# Designing a nanobody against a sortase-like acyltransferase, one variant at a time

The target is a sortase-like acyltransferase from *Desulfitobacterium dehalogenans*. Every structure and every outcome below comes from computation; nothing here has been measured at the bench. Residues are numbered sequentially along each chain.

Target sequence: MRWEFGRYTINTDKSLISADRVKEFLSDSYWARDRSKELIEKTIENSFCYGVYHEEELVGFARVVTDYSTIVWISDVYIDRIHREKGLGKKIIACILETPEFKNVRSALVTRDAHGLYEQFGFESVESIFMVRKPTE

Starting nanobody sequence: QVQLQESGGGLVQAGGSLRLSCAASGTISNYAVEGWYRQAPGKQREWVAGIMEGNILMYADFVKGRFTISRDNAKNTVFLQMNSLKPEDTAVYYCNRSLKLGPDPNAPWGKGTQVTVSS

This is the structural model for those sequences.
């Protein structure tokens, strides 16, 4: 699936996504800084993925974990710093929410500091019902 | 209260071209998503192409560059240029326009326009 706007393209073809480039992006994140290339490859293999391209160069990424029916879990949304302040974060979220395979499915995510972005799309903070279990050693 | 009118369908030989139009009545002109769907006899309606707010164009994989969606804001009209038509493209083509992203049960459908591609 493909979206086009200006000199940018968003594409869901995972064969176009370089795991090395995604590792470079996520190394600049607070949530996935230390994620190994092997784990990144596995997450790409098992997820619905979005590459953001500027003239064929991968400049952004997003990942969705979904059963196509009950939940769409938005994860690893990242735009390369040189391409920020152009509305790409908003555009990639819009594309995710309009993806025909799951646009009617409930979406969820976690964020430290992007609440304003997601609230524009109708996301609401839910503090009392979300539970996290960290893996044991 | 918005009514949608598709036009531009017809009979065409394989390899030919058609241009579909979807005009909307009323005063609403800032749609979040405008799109084309198609339904062949005995099949489910499937998405073909769309245009989102911010001029984001989206295409199904089977389009493979053969179709182009565009919008004329002055006429409140969305177009689907269909080139290199194949018999498999034979269907009724519907437009849909939504004021919001995601599910919009109030988004109107057009009545459809028949496209028939002969081999």
């Amino acid at each position: 699936m493909r979206w086009e706007f200006g000199r940018y393209t968003i594409n869901t073809d995972k064969s176009l996504i370089s795991a090395d480039r995604v590792k470079e992006f996520l190394s600049d994140s607070y949530w996935a800084r230390d994620r190994s290339k092997e784990l990144i490859e596995k997450t790409i293999e098992n997820s619905f993925c979005y590459g953001v391209y500027h003239e064929e160069e991968l400049v952004g990424f997003a990942r969705v974990v979904t059963d196509y029916s009950t939940i769409v879990w938005i994860s690893d949304v990242y735009i390369d710093r040189i391409h920020r302040e152009k509305g790409l974060g908003k555009k990639i979220i819009a594309c995710i929410l309009e993806t025909p395979e799951f646009k009617n499915v409930r979406s969820a995510l976690v964020t430290r500091d992007a609440h304003g972005l997601y609230e524009q799309f109708g996301f609401e903070s839910v503090e009392s019902i979300f539970m996290v279990r960290k893996p044991t050693e | 209260q918005v009514q949608l009118q598709e036009s531009g369908g017809g009979l065409v030989q394989a390899g030919g071209s058609l241009r579909l139009s979807c005009a909307a009545s009323g005063t609403i002109s800032n749609y979040a998503v405008e799109g084309w769907y198609r339904q062949a006899p005995g099949k489910q309606r499937e998405w073909v192409a769309g245009i989102m707010e911010g001029n984001i164009l989206m295409y199904a994989d089977f389009v493979k560059g053969r179709f182009t969606i565009s919008r004329d804001n002055a006429k409140n009209t969305v177009f689907l240029q269909m080139n290199s038509l194949k018999p498999e493209d034979t269907a009724v083509y519907y437009c849909n326009r939504s004021l919001k992203l995601g599910p919009d049960p109030n988004a109107p459908w057009g009545k459809g326009t028949q496209v028939t591609v002969s081999s």

## 1. Leu57 to Val, Tyr59 to Arg, Gly102 to Phe

Two of these edits fall in CDR2 of the nanobody and one in CDR3. Leu57 and Tyr59 each pair backbone to backbone with the target's edge, at Glu4 and Arg2 respectively. Gly102 uses its own backbone to hydrogen-bond target Glu98.

Predicted binding affinity following the three edits turns out much lower, so the parent sequence stays as it was. The model finds no reliable placement for the new side chains. One likely problem is charge: Arg59 would sit close to the target's Arg2, and like charges repel. The edits came together, so their shares can't be separated.

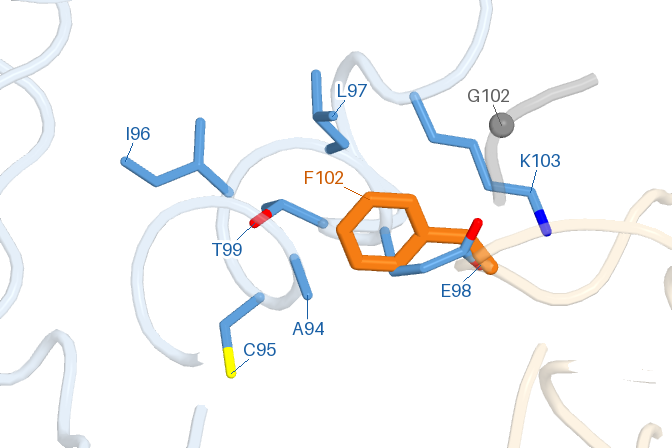
Gly102 to Phe beside target residues Ala94, Glu98 and Lys103, with the old side chain in gray, the new one in orange and the target in blue. Only one of the repeated predictions is pictured each time, with dashes for its possible hydrogen bonds; only those that persist from model to model count as bonds in the text.

## 2. Ile56 to Leu, Leu101 to Val

Ile56, in CDR2, nestles against Trp3, Phe5 and Lys91 of the target. Leu101, in CDR3, rests on Ala94 and Phe121. Both edits keep the side chains greasy and change only their size or branching.

The pair is predicted to be unfavorable for binding, by a plain margin, and the parent sequence is kept. No trustworthy contacts emerge for either new residue. Valine is smaller than leucine, so it probably covers less of the greasy surface around Ala94 and Phe121, though the change at 56 may matter as much.

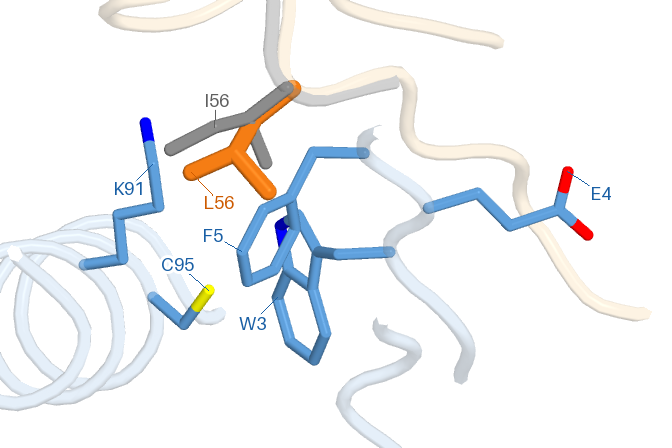
Ile56 to Leu, shown with target residues Trp3, Phe5 and Lys91.

## 3. Lys100 to Arg, Gly102 to Glu

Both positions are in CDR3. Lys100 has no lasting contact with the target, and arginine keeps its positive charge. Gly102 again contributes its backbone hydrogen bond to Glu98.

When these edits are introduced into the running best, predicted binding to the target declines sharply. They are dropped. The modelled pose is too uncertain to show what replaces the old contact. One plausible culprit is Glu102, which would bring a negative charge close to the target's own negative Glu98, but this variant doesn't isolate it.

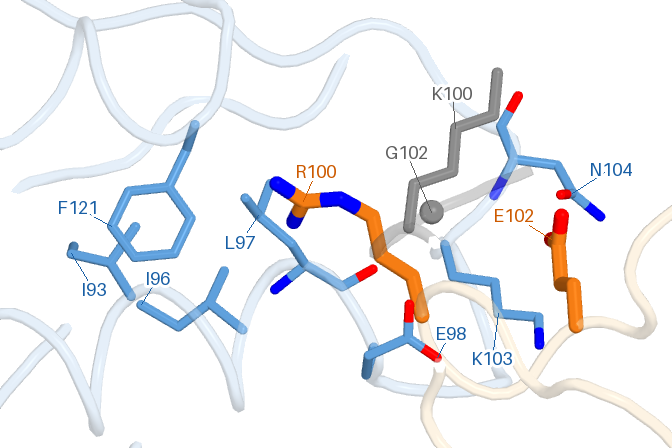
Lys100 to Arg and Gly102 to Glu, near target residues Glu98, Lys103 and Asn104.

## 4. Tyr59 to Ile, Lys100 to Arg, Pro103 to Gln

Tyr59 is the CDR2 residue whose backbone pairs with target Arg2. Lys100 touches nothing steadily. Pro103, further along CDR3, lies against target Asn104.

Predicted binding affinity following this trio turns out far lower, and the parent sequence carries on unchanged. The new contacts can't be read with any confidence. Isoleucine has neither the ring nor the hydroxyl of tyrosine, which may cost something at 59, but the variant can't separate that from the other two changes.

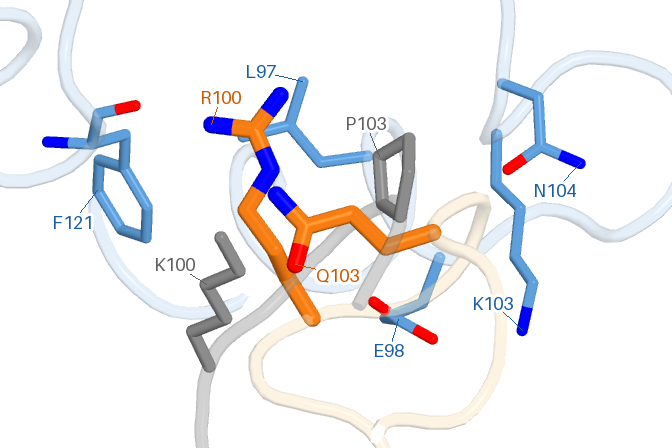
Lys100 to Arg and Pro103 to Gln, with target residues Glu98, Lys103 and Asn104.

## 5. Met58 to Leu, Tyr59 to Phe

These are neighbors in CDR2. Met58 lies on the target's Trp3, while Tyr59 holds its backbone pairing with Arg2. Both edits are conservative: one greasy side chain for another, and a tyrosine that loses only its hydroxyl.

The double edit is nonetheless predicted to be strongly unfavorable for binding, and it is not carried forward. The model commits to no clear pose. Losing the polar hydroxyl at 59 is one possible reason, but the parent's contact there runs through the backbone, so the contacts don't really explain the size of the drop.

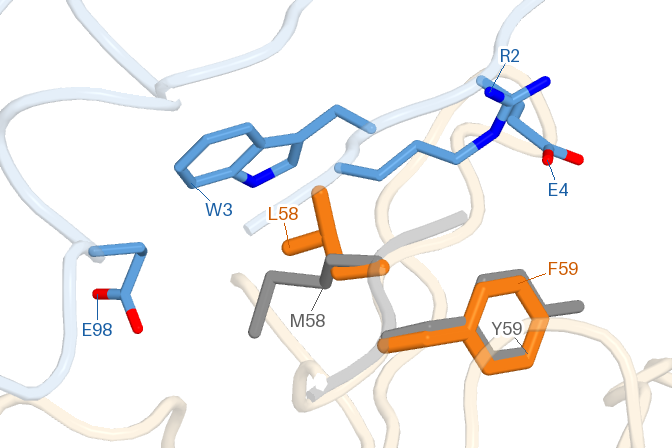
Met58 to Leu and Tyr59 to Phe, beside target residues Arg2, Trp3 and Glu4.

## 6. Ile56 to Val, Leu57 to Ile

Ile56 lies against Trp3, Phe5 and Lys91 of the target. Next to it, Leu57 pairs with Glu4 through its backbone. Valine is a slightly smaller version of isoleucine, and isoleucine is leucine with its branch moved closer to the backbone.

When both are introduced into the running best, predicted binding to the target falls by a wide margin, leaving the parent sequence in place. Where the new side chains settle is unclear. Val56 probably covers less of Trp3 and Phe5, though Ile57 may share the blame.

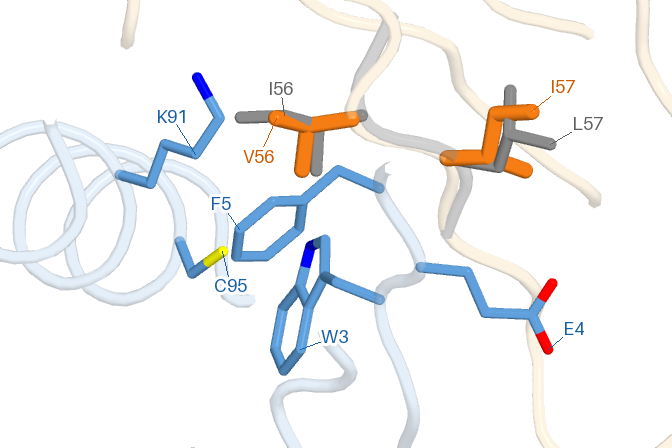
Ile56 to Val and Leu57 to Ile, with target residues Trp3, Glu4 and Phe5.

## 7. Asn55 to Asp, Met58 to Phe, Pro103 to Tyr

Asn55, in CDR2, only grazes Glu4 and Phe5 of the target. Met58 lies on Trp3, and Pro103 in CDR3 sits against Asn104.

Predicted binding affinity following these edits turns out higher, by a plain margin, and all three join the parent sequence. In the model, Asp55 forms a salt bridge with target Lys91, Phe58 reaches Met1 as well as Trp3, and Tyr103 keeps the contact with Asn104. The unchanged Met52 now also touches Trp3 and Cys95. The new pairing of opposite charges at 55 plausibly helps, but the gain belongs to the set.

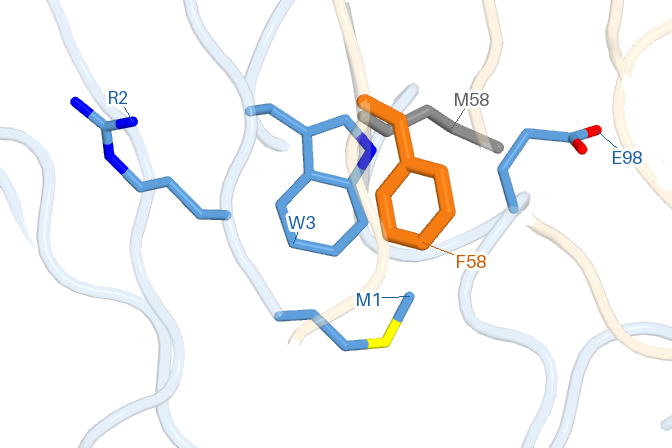
Met58 to Phe, shown with target residues Met1 and Trp3.

## 8. Val33 to Leu, Asp55 to Asn, Leu101 to Ile

Val33, in CDR1, touches target Glu98. Asp55 holds the salt bridge to Lys91, and asparagine would return that position to its starting residue. Leu101 rests on Ala94, Glu98 and Phe121.

The combination is predicted to be highly unfavorable for binding, so the parent sequence keeps its residues at all three positions. No dependable contacts can be assigned to the replacements. Asparagine carries no charge and can't form a salt bridge with Lys91, which fits the loss, although the changes at 33 and 101 may weigh in too.

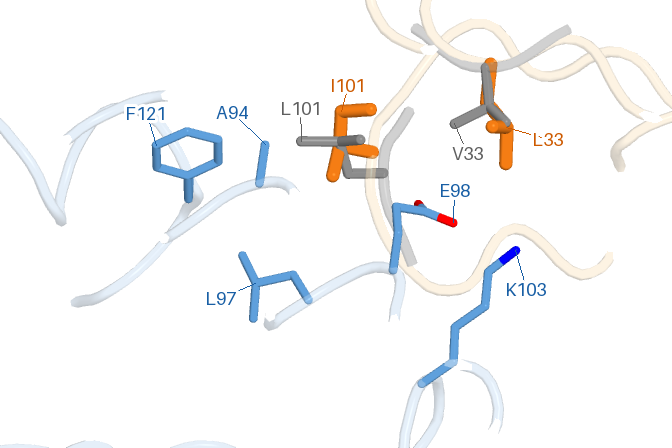
Val33 to Leu and Leu101 to Ile, near target residues Ala94, Glu98 and Phe121.

## 9. Val33 to Leu, Gly102 to Pro, Tyr103 to Gln

Val33 meets Glu98 from CDR1, and Gly102 hydrogen-bonds the same target residue through its backbone. Tyr103 covers target Asn104.

When this trio is introduced into the running best, predicted binding to the target drops heavily, and none of it is kept. The model offers no firm view of the new interface. Gln103 gives up an aromatic ring, which may cost contact with Asn104, but the other two edits could matter just as much.

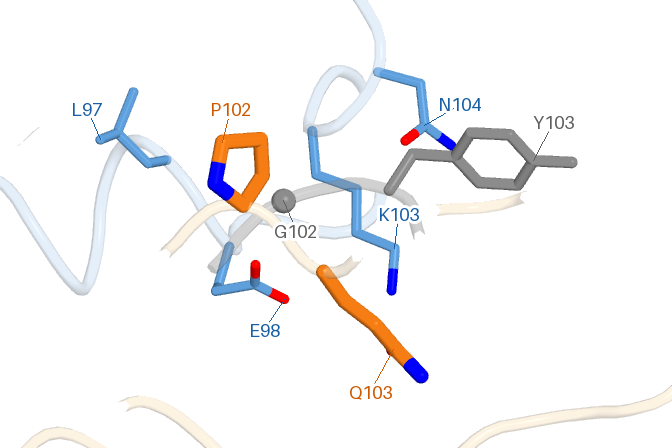
Gly102 to Pro and Tyr103 to Gln, with target residues Glu98, Lys103 and Asn104.

## 10. Asp55 to Leu, Ile56 to Phe, Phe58 to Arg

This variant changes three CDR2 residues: Asp55 bridges to Lys91, Ile56 lies against Trp3, Phe5 and Lys91, and Phe58 covers Met1 and Trp3.

Predicted binding affinity following the three edits turns out much lower, and the parent sequence stands. None of the new side chains lands in a reliable position. Arg58 puts a charge where a greasy ring had been, a plausible cost beside Met1 and Trp3, though Leu55 and Phe56 could contribute as well.

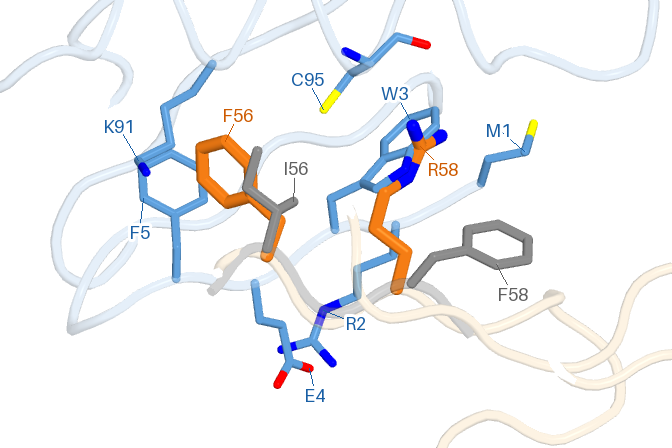
Ile56 to Phe and Phe58 to Arg, beside target residues Met1, Trp3, Phe5 and Lys91.

## 11. Met52 to Trp, Asp55 to Tyr, Phe58 to Met

Met52, in CDR2, touches Trp3, Ala94, Cys95 and Glu98 of the target. Asp55 contributes its salt bridge to Lys91. Phe58 lies on Met1 and Trp3, and methionine would restore the starting residue.

The set is predicted to be very unfavorable for binding and is left behind. Its contacts remain unresolved. Trp52 is much bulkier than methionine and may not fit among so many neighbors, but nothing here separates it from the other two edits.

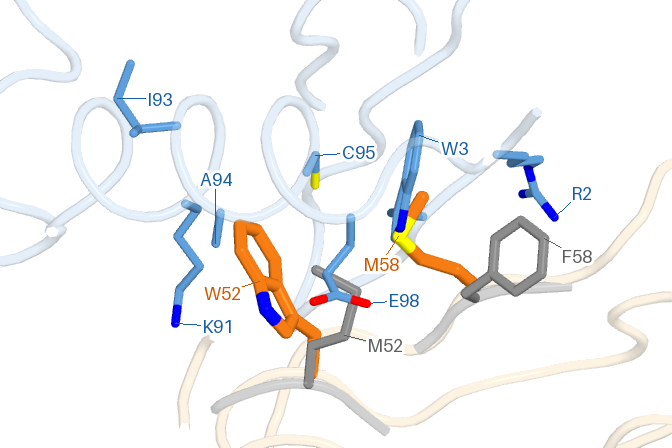
Met52 to Trp and Phe58 to Met, with target residues Trp3, Ala94, Cys95 and Glu98.

## 12. Leu101 to Arg, Gly102 to Ala

Leu101 rests on Ala94, Glu98 and Phe121 of the target, and Gly102 adds its backbone hydrogen bond to Glu98. Arginine is long and charged; alanine adds just one methyl group to glycine.

When the two are introduced into the running best, predicted binding to the target declines steeply, so the parent sequence is retained. The model can't place either residue securely. Arg101 could in principle attract Glu98, but it is a poor match for the greasy Ala94 and Phe121, which may outweigh that.

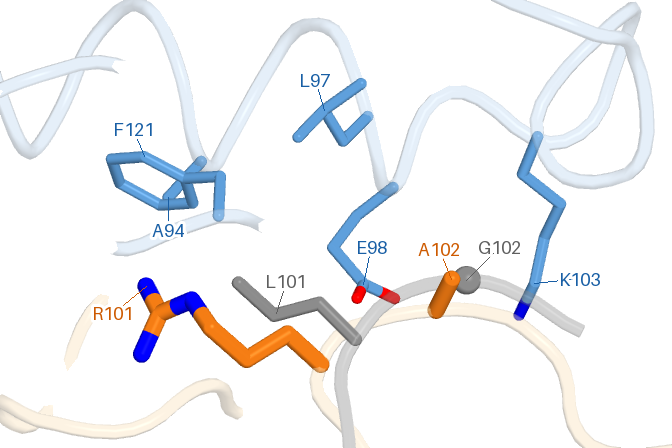
Leu101 to Arg and Gly102 to Ala, near target residues Ala94, Glu98 and Phe121.

## 13. Leu101 to Asp, Gly102 to Glu, Tyr103 to His

Three consecutive CDR3 residues change here. Leu101 covers Ala94, Glu98 and Phe121, Gly102 bonds to Glu98 through its backbone, and Tyr103 lies on Asn104.

Predicted binding affinity following these edits turns out far lower, and the parent sequence is unchanged. No convincing pose emerges. Asp101 and Glu102 would place two negative charges near the target's negative Glu98, a likely source of repulsion. What His103 does by itself is unknown.

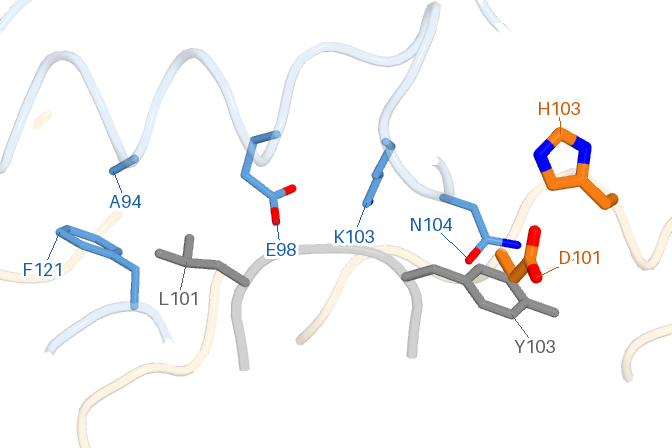
Leu101 to Asp and Tyr103 to His, with target residues Ala94, Glu98, Asn104 and Phe121.

## 14. Asp55 to Leu, Tyr103 to Asn

Asp55 makes the salt bridge to target Lys91 from CDR2, and Tyr103 covers Asn104 from CDR3. Leucine trades charge for grease, while asparagine trades a large ring for a small polar group.

The pair is predicted to be markedly unfavorable for binding, and neither edit is adopted. The replacement contacts are too uncertain to describe. Leu55 has no charge to offer Lys91, which may explain part of the loss, but the change at 103 can't be ruled out.

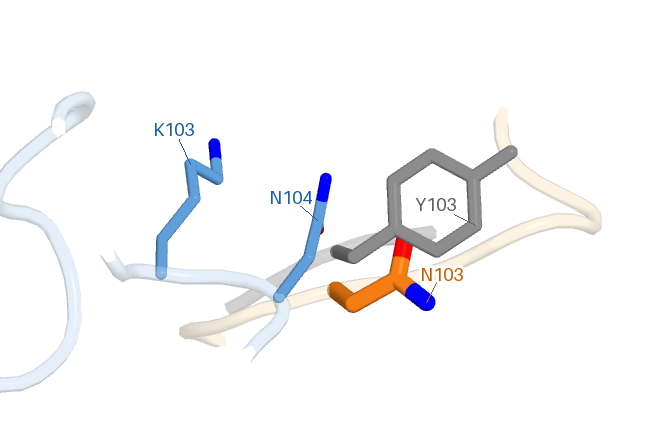
Tyr103 to Asn, shown with target residues Lys103 and Asn104.

## 15. Leu99 to Lys, Leu101 to Trp

Leu99, in CDR3, has no steady contact with the target. Leu101, two residues on, rests on Ala94, Glu98 and Phe121.

When both edits are introduced into the running best, predicted binding to the target improves by a large margin, and they become part of the parent sequence. Trp101 touches the same three target residues, and Lys99 still touches nothing steadily. Elsewhere, the backbone of Gly54 gains a hydrogen bond to Lys91, while Asp55 loses its salt bridge there. Tryptophan's larger aromatic surface may well contribute, though Lys99 was not tested apart from it.

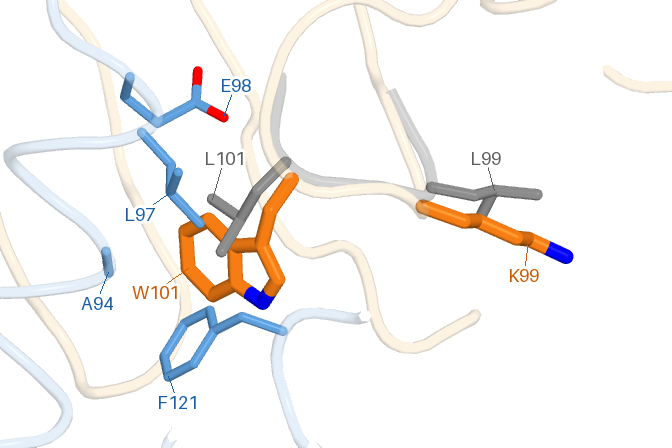
Leu99 to Lys and Leu101 to Trp, near target residues Ala94, Glu98 and Phe121.

## 16. Ile56 to Phe, Phe58 to Trp

Ile56 lies against Trp3, Phe5 and Lys91, and Phe58 against Met1 and Trp3. Both edits enlarge the aromatic surface of CDR2.

Predicted binding affinity following the pair turns out much lower, so the parent sequence remains. Here the model does show contacts: Phe56 adds Glu4 and Cys95, Trp58 adds Pro100, and Asp55 regains its salt bridge to Lys91. In exchange, framework Trp47 loses Glu98 and Pro100, and Gly54 loses its hydrogen bond to Lys91. These shifts cut both ways and don't account for so large a drop.

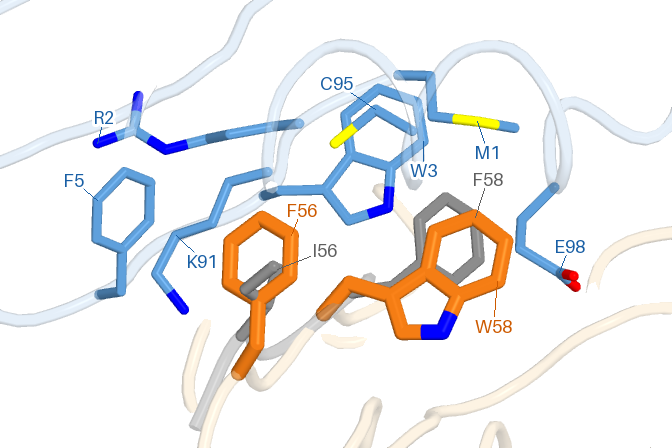
Ile56 to Phe and Phe58 to Trp, with target residues Met1, Trp3, Phe5 and Lys91.

## The overall best

The best design is the parent sequence from variant 15. It carries Asp55, Phe58, Lys99, Trp101 and Tyr103, and is predicted to bind far better than the start, with moderate confidence in its interface.

Best nanobody sequence: QVQLQESGGGLVQAGGSLRLSCAASGTISNYAVEGWYRQAPGKQREWVAGIMEGDILFYADFVKGRFTISRDNAKNTVFLQMNSLKPEDTAVYYCNRSKKWGYDPNAPWGKGTQVTVSS

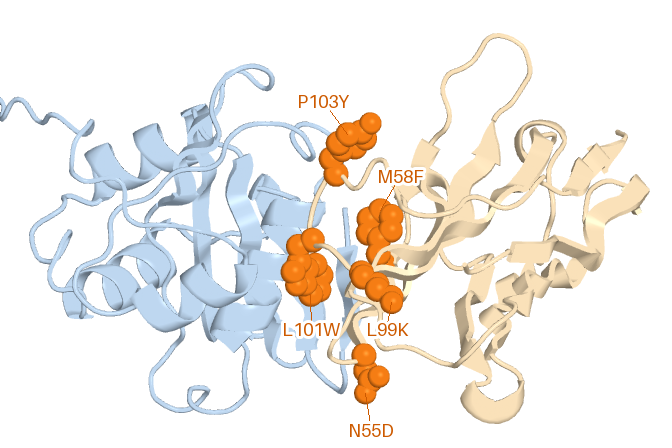
The whole complex, with the target in pale blue, the nanobody in pale orange and the side chains that differ from the start as orange spheres.

## What this target wants from a binder

The predictions favor a CDR2 that runs along the target's Met1 to Phe5 edge and a CDR3 that covers Ala94, Glu98 and Phe121.

In CDR2, they favor a mid-sized greasy residue at 56, where isoleucine outlasts leucine, valine and phenylalanine, and phenylalanine at 58, against Met1 and Trp3. Leu57 and Tyr59 are best kept, even though their main contacts run through the backbone. Aspartate at 55 suits Lys91, but its salt bridge is absent from the best model, so its value is less certain. Met52 and Val33 also look worth keeping.

In CDR3, position 101 seems to favor a large aromatic side chain; smaller greasy replacements and charged ones all came in losing sets. Position 102 favors glycine, and 103 favors tyrosine over the glutamine, histidine and asparagine tried in its place.

The predictions advise against adding negative charge near Glu98 or a charged side chain against Trp3. They also caution against enlarging CDR2 beyond Ile56 and Phe58 in the hope that more contact brings tighter predicted binding. Most edits were tried in groups, so these are leanings for single positions, not proofs.